A valine flanked by arginines sits at the center of this binding site, on a β-sheet of FapR, a transcription factor from Bacillota. Isoleucines extend the greasy surface to one side, with acidic residues at its edge. Every structure and binding effect described here was computed, and none was tested experimentally.

The target sequence was: MVRIAREKRHALLSRRIEENPFINDEELAEEFSVSVATIRLDRMALGIPELRMRIKKRAEAAQAQQHRTDVMGDLIECNVGKDAISIMMATEDMVDAAHVVQSRYLYAQADSLTKAVLNLPVCIIAVANLKYKQPVTVGDRLVARAEVIRQRDQKYYVWVKIRKNAKEVFRAKFIVESLE

The starting design, a 66-residue minibinder, was: DEKELIKIVRKAGLKRLKEQGKDVKSVDDWEVAIFPEKDGVKAVFMNDKADYVLSFSNEDLMEAAQ

A model of the two together, with the target as the first chain:
Amino acid sequence: MVRIAREKRHALLSRRIEENPFINDEELAEEFSVSVATIRLDRMALGIPELRMRIKKRAEAAQAQQHRTDVMGDLIECNVGKDAISIMMATEDMVDAAHVVQSRYLYAQADSLTKAVLNLPVCIIAVANLKYKQPVTVGDRLVARAEVIRQRDQKYYVWVKIRKNAKEVFRAKFIVESLE
Amino acid sequence: DEKELIKIVRKAGLKRLKEQGKDVKSVDDWEVAIFPEKDGVKAVFMNDKADYVLSFSNEDLMEAAQ
């Protein structure tokens, strides 16, 4: 069996892991005709994390992208675990017969922002304490800020305030329970 | 007092945006959302073309008020 030089093996190894990020060290060792220990040393030299960590990082990145996509309005700042900000324009499809934005849209802005700031794989809103403080009409630009106040075990305490200019129009206090 | 806070935040915001190299001459007609914090505010400045998130300490606000 012809052995591949270390430098050439490193280049091929990087490409192979790029092609299949889920390939394990045993499979790589077989493909490259070297020991698992050699593959492990090669990964360390290349700065490539072990399979379990690669899977975790990919899952976290995909989840973060999904949460950003699900945000009502535009997500303009997100510090995971700390705070996040979104802007939503009030549109005609949101209003009722009184030309006031229906309560579910303010809730949706708050709920989607909360999920983005927490970035949890599986969670539920266990408690929501809401106040609708002022009516919102078409053309209003609504700025929401979600703040993670505390974490205790599987529970996250998140406060959301939505403002139209300097006036608070809505606030929510969520207790979010992680199911994992 | 609320009107005064907004005026101070606009002044601090314009200064900060100029320091950041933004081509902004005035924010008098921008929408501003202010979120109070323990030692300052977080503010969002918005118009039809741009939005900026800026944080100001109480010290920053006191300097802008001069």

The binder laid three strands across the site, covering the target's Val143 and forming a backbone hydrogen bond from its own Ile34 to the target's Arg163. Each candidate was made from, and compared with, the best design so far, called the parent sequence. All replacements were in the binder; residues numbered above 66 always belong to the target.

The first candidate was Phe35Met+Asp48Tyr. Phe35, on the first strand, lay against the target's Val143, Arg145, Lys161 and Arg163, while Asp48, in a loop, formed a salt bridge with Arg141. With the binder modified this way, predicted affinity fell sharply. No reliable complex emerged, perhaps because a broad ring and a charge pair were removed together.

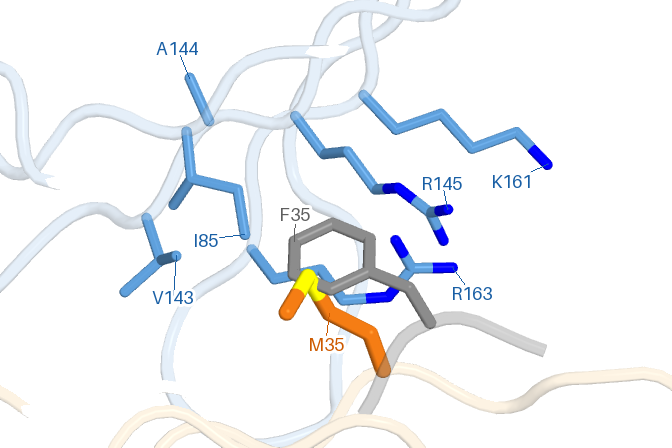
Phe35Met near the target's Val143, Arg145, Lys161 and Arg163, with the old side chain gray, the new one orange and target residues blue. Throughout, dashed lines are the polar contacts of just the one model drawn; the discussion ignores those that don't recur across predictions.

Phe35Tyr+Lys42Tyr changed the same ring along with a second-strand lysine that bridged to the target's Glu77 and Asp83 and rested on Ile85 and Arg145. The modeling suggested much looser binding than for the parent sequence, and left the binder's position uncertain. Tyrosine cannot supply lysine's positive charge, though the added hydroxyl at position 35 may also have mattered.

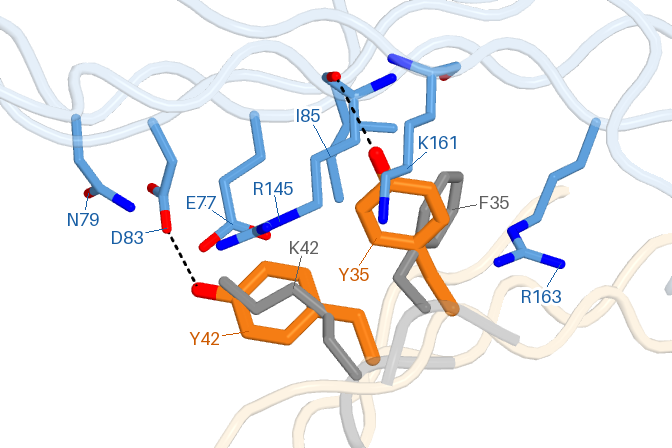
Phe35Tyr+Lys42Tyr near the target's Glu77, Asp83, Ile85, Arg145 and Arg163.

In Asn47Asp+Asp51Arg, the asparagine had only grazed the target's Arg141, and the third-strand aspartate had covered Ile76 and Ile87. The pair was predicted to be roughly binding-neutral and was not kept. Arg51 gained a salt bridge to Asp74 but brought its charge near Arg141, which lost its bridge to the binder's Asp48. Gain and loss plausibly canceled.

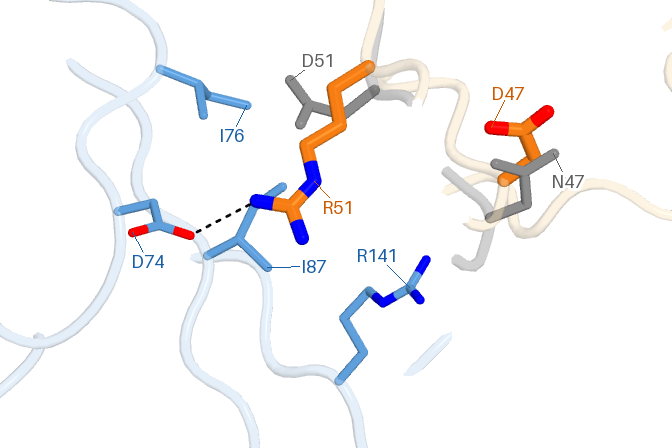
Asn47Asp+Asp51Arg near the target's Asp74, Ile76, Ile87 and Arg141.

Ala33Lys+Pro36Lys altered the first strand, where Ala33 sat on the target's Val143 and Pro36 had no consistent partner. Computed affinity dropped steeply, and the binder found no dependable placement. A lysine at position 33 would face a hydrophobic spot surrounded by positive charge, a likely mismatch.

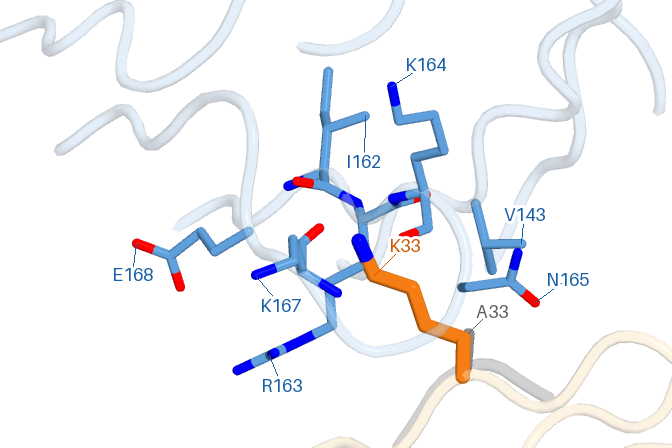
Ala33Lys, overlaid on the parent's pose, near the target's Val143, Arg163 and Asn165.

Phe35Asn+Glu37Asp shrank both the ring over the target's Val143 and a glutamate that paired with Arg145 close to Glu147. The model indicated greatly weakened binding, without a trustworthy arrangement of the chains. Asparagine offers little nonpolar surface, and aspartate may have reached Arg145 less easily.

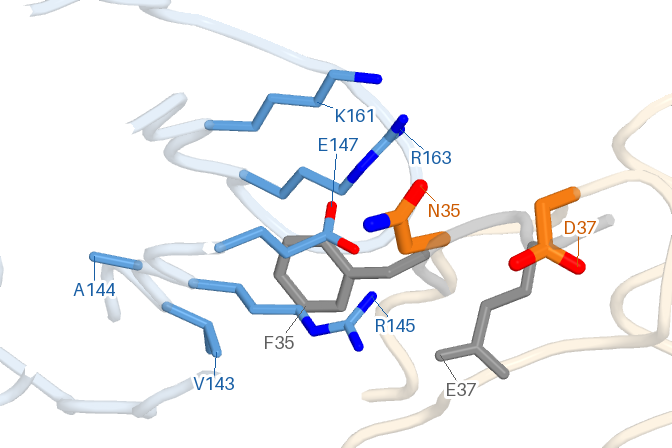
Phe35Asn+Glu37Asp, overlaid on the parent's pose, near the target's Val143, Arg145 and Glu147.

Phe45Leu+Asp51His combined a second-strand position lacking steady target contact with the aspartate on the target's Ile76 and Ile87. These replacements helped predicted binding and entered the parent sequence. His51 touched the same isoleucines, Leu45 stayed out of the interface, and the binder's Glu2 picked up Lys167. A mostly neutral ring probably suited the isoleucines better than a carboxylate, although Leu45 could have contributed through the fold.

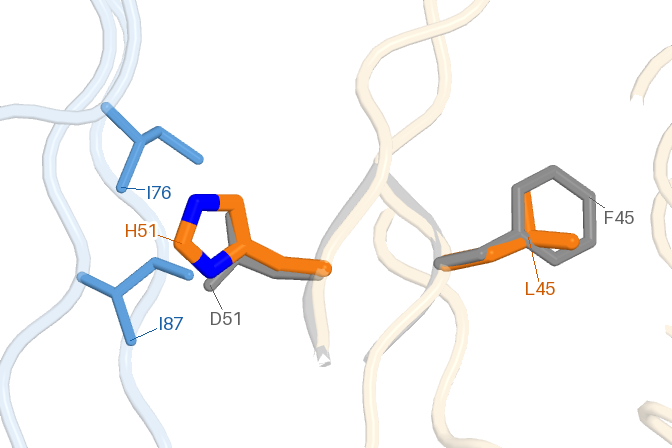
Phe45Leu+Asp51His, with the target's Ile76 and Ile87.

Phe35His+Lys42Gln revisited the ring on the target's Val143 and the lysine between Glu77 and Asp83. Estimated affinity declined heavily. His35 retained Arg145 and Arg163 but let go of Val143 and Lys161. Gln42 hydrogen-bonded to Arg145, apparently poor compensation for the lost salt bridges.

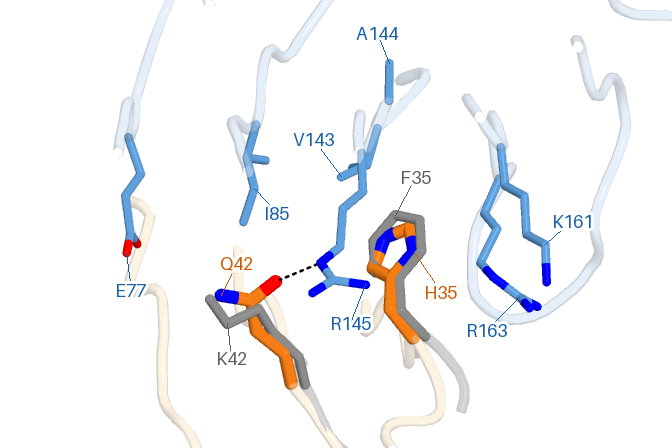
Phe35His+Lys42Gln near the target's Glu77, Ile85, Val143, Arg145 and Arg163.

Val32Thr+Phe35Met+Asn47Leu changed that central ring plus two marginal residues: Val32 brushed the target's Asn165 and Ala166, and Asn47 brushed Arg141. The modeled complex pointed to looser binding. Thr32 made a backbone hydrogen bond to Asn165 and Leu47 had no regular partner, while Met35 shifted toward Ile85, leaving Val143 and Lys161. A flexible chain seemed to fill this space less well than a flat ring.

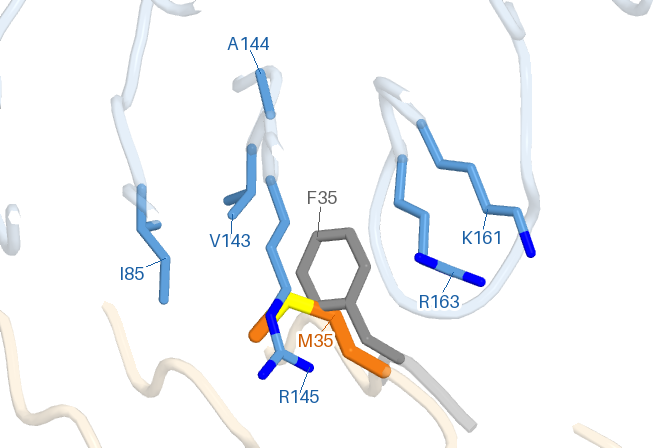
Phe35Met near the target's Ile85, Val143, Arg145, Lys161 and Arg163.

Lys25Glu+Ala33Ile+Met46Val involved a loop lysine with no steady target contact, the alanine on the target's Val143, and a second-strand methionine on Arg141 and Val143. The combination was predicted to aid binding and became the parent sequence. Ile33 reached Arg163 as well as Val143, Val46 kept Arg141, Glu25 remained uninvolved, and the binder's Glu2 now bridged to Arg163. Isoleucine and valine both favor strands, and the growth of one may have complemented the shrinkage at the other position.

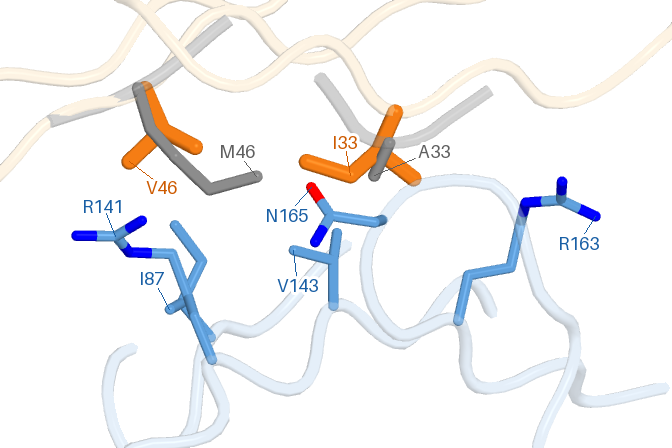
Ala33Ile+Met46Val near the target's Ile87, Arg141, Val143 and Arg163.

Glu2Met+Ile33Asp+Phe35Glu replaced the helix glutamate paired with the target's Arg163 and both first-strand residues covering Val143. Predicted affinity plunged, and no convincing complex formed. Despite the nearby arginines, burying acids against a valine would probably cost more than it returned.

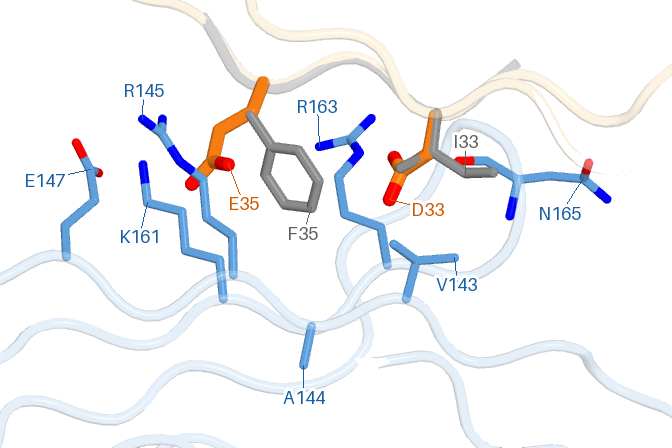
Ile33Asp+Phe35Glu, overlaid on the parent's pose, near the target's Val143, Arg145, Lys161 and Arg163.

Phe35Tyr+Lys42Arg+Asp48Tyr altered the ring on the target's Val143, the lysine bridging Glu77 and Asp83, and the aspartate bridging Arg141. The calculation suggested far weaker binding and gave no credible pose. Preserving the positive charge at position 42 was not enough alongside the two tyrosines, whose separate effects could not be resolved.

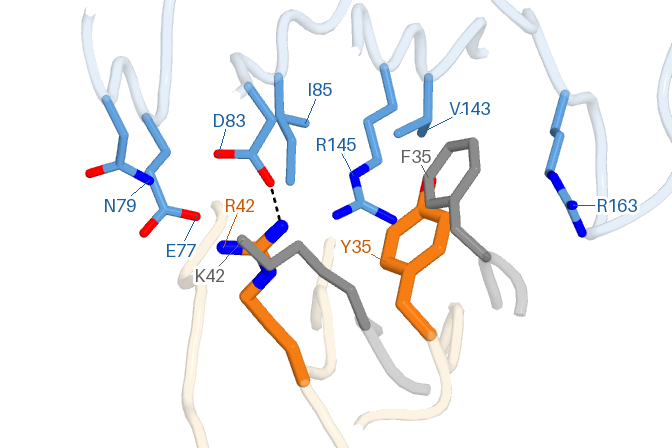
Phe35Tyr+Lys42Arg near the target's Glu77, Asp83, Val143, Arg145 and Arg163.

Glu2Ser+Asp48Tyr+His51Leu removed the acids paired with the target's Arg163 and Arg141, together with the histidine on Ile76 and Ile87. This strongly hindered modeled binding. Ser2 only skimmed Ala166, Tyr48 skimmed the target's Arg52, and Leu51 lay against the target's Phe22, Ile55 and Ile76. These new neighbors suggested a rearranged complex, possibly because both acidic anchors were gone.

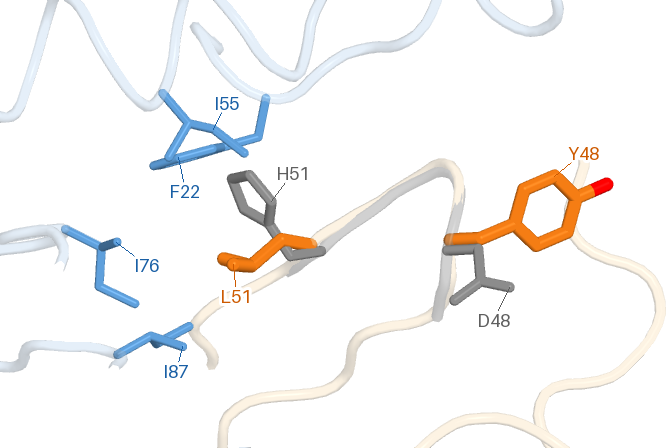
Asp48Tyr+His51Leu near the target's Phe22, Ile55, Ile76 and Ile87, with the parent binder overlaid on the new pose.

Glu31Lys+Val53Ile reversed a first-strand charge paired with the target's Arg141 and enlarged a third-strand valine resting on Ile76, Glu77 and Ile85. Computed affinity fell a long way. Lys31 scarcely met Arg141 or Asn165, Ile53 kept the valine's partners, and the binder's His51 lost Ile87. The charge reversal was the likelier cause, though crowding by isoleucine could not be excluded.

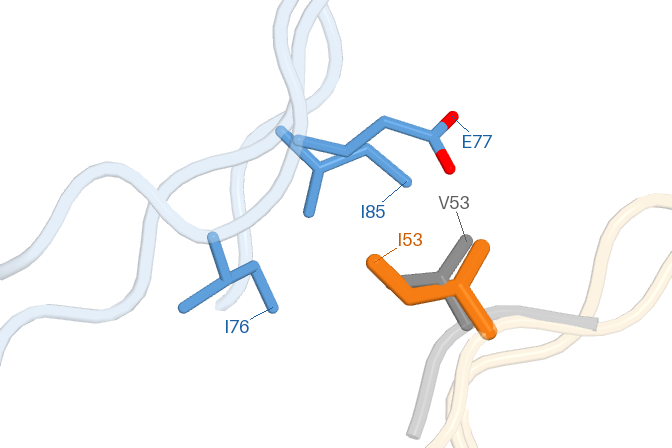
Val53Ile beside the target's Ile76, Glu77 and Ile85.

Glu31Asp+Pro36Trp shortened the same partner of the target's Arg141 and replaced a proline that lightly touched Arg145. The modeled complex suggested tighter binding, and the candidate became the parent sequence. Asp31 kept the salt bridge and Trp36 made little contact, but the binder's Phe35 gained Ala144 and its Glu37 settled against Arg145. Removing proline may have regularized the strand, or the shorter acid may have held its bridge with less loss of flexibility.

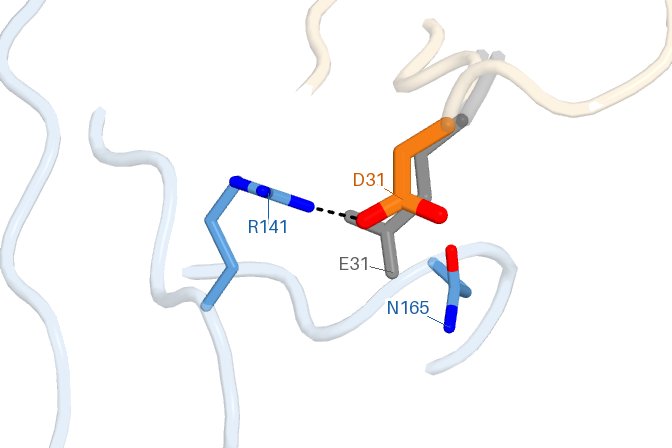
Glu31Asp beside the target's Arg141 and Asn165.

Ile33Trp+His51Ile exchanged the isoleucine on the target's Val143 and Arg163 and the histidine on Ile76 and Ile87. The pair was predicted to harm binding severely. Trp33 spread to Arg141 and Asn165 and hydrogen-bonded to the backbone of Arg163, but the binder's Val46 and Asp48 both lost Arg141, and Ile51 held only Ile76. The bulky indole may have won its contacts at its neighbors' expense.

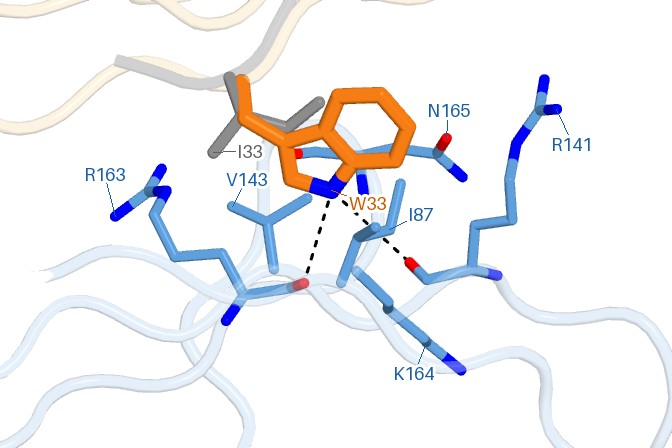
Ile33Trp near the target's Arg141, Val143, Arg163 and Asn165.

Val32Leu+Asp48Trp changed a valine at the fringe of the target's Asn165 and the loop aspartate paired with Arg141. Expected affinity decreased greatly. Leu32 remained peripheral, while Trp48 lay on Ile87, Met88 and Arg141, and the binder's Glu2 lost Arg163 and Ala166. The added packing apparently could not offset the missing charge pairs.

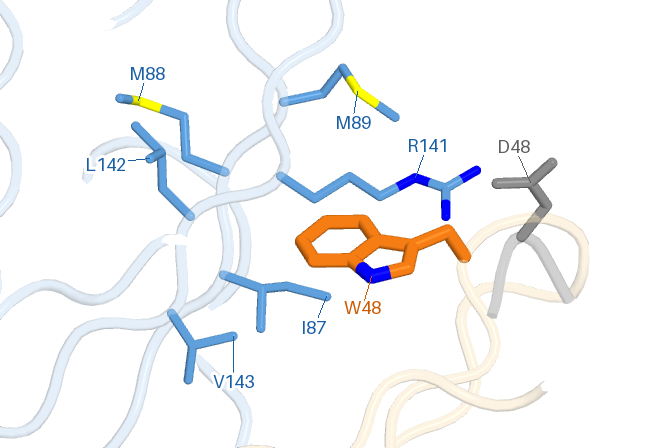
Asp48Trp near the target's Ile87, Met88 and Arg141.

Glu2Lys+Ile33Val+Glu37Leu replaced the glutamates bridging the target's Arg163 and Arg145 and trimmed the isoleucine on Val143 and Arg163. The model suggested weaker binding. Val33 preserved those contacts and added Asn165, but Lys2 set a positive charge beside Arg163 and Leu37 hardly reached Arg145. Electrostatics seemed the more probable explanation.

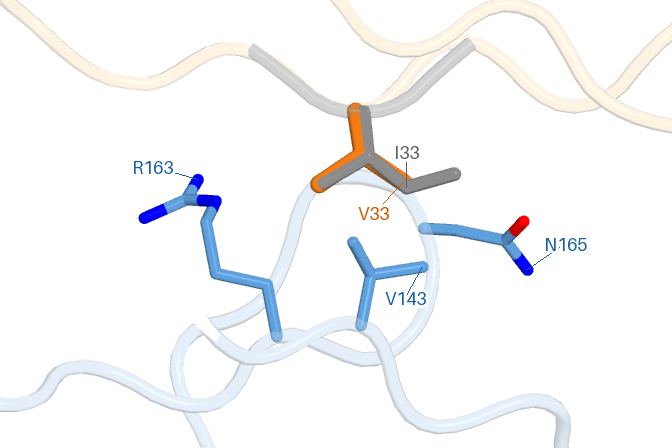
Ile33Val beside the target's Val143, Arg163 and Asn165.

Phe35Leu+Val44Leu+Val46Pro altered the central ring and two second-strand valines: Val44 covered the target's Ile76, Ile85 and Val143, and Val46 touched Ile87 and Arg141. The set badly hindered predicted binding, leaving no well-defined complex. Proline lacks the backbone hydrogen that strands use for pairing, and the leucines may have fitted the center poorly.

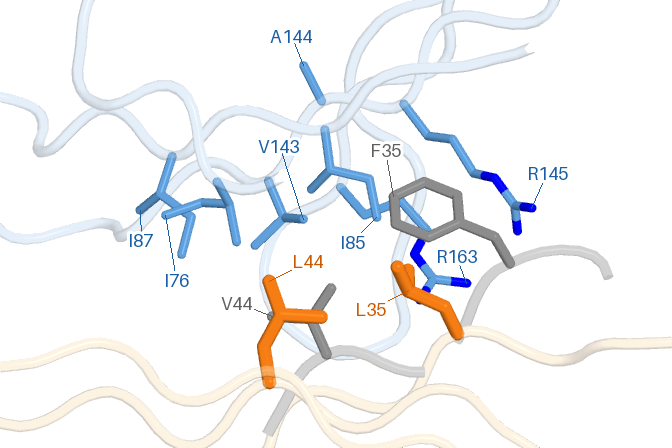
Phe35Leu+Val44Leu near the target's Ile76, Ile85, Val143, Arg145 and Arg163.

The best design overall was the Glu31Asp+Pro36Trp candidate, which also carried Lys25Glu+Ala33Ile+Phe45Leu+Met46Val+Asp51His. It had a confidently modeled interface and was predicted to bind far better than the starting design.

Its sequence was: DEKELIKIVRKAGLKRLKEQGKDVESVDDWDVIIFWEKDGVKAVLVNDKAHYVLSFSNEDLMEAAQ

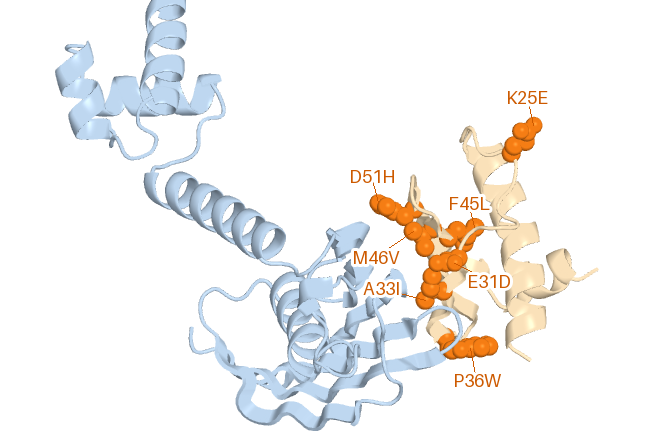
The final complex, with the target pale blue, the binder pale orange and side chains that differ from the start as orange spheres.

The predictions favored a close-fitting hydrophobic center ringed by matched charges. On the binder, Ile33, Phe35 and Val44 covered the target's Val143, while Val44, Val46, His51 and Val53 shared the patch formed by Ile76, Ile85 and Ile87. Position 35 appeared to need phenylalanine, since every candidate replacing it lost ground, although none changed it alone. Position 33 did best with a medium, branched hydrophobic side chain, and position 51 with histidine. The binder's Ile34 backbone maintained its hydrogen bond to Arg163.

Around that center, the models favored binder acids facing the target's arginines: Asp31 and Asp48 for Arg141, Glu37 for Arg145, and Glu2 for Arg163. The binder's Lys42 answered the target's Glu77 and Asp83. Because replacements always came in groups, these preferences remained inferences, but the predictions argued against charges over Val143, lysines facing the arginines, proline at position 46, and large aromatics at positions 33 or 48, even where they added contacts.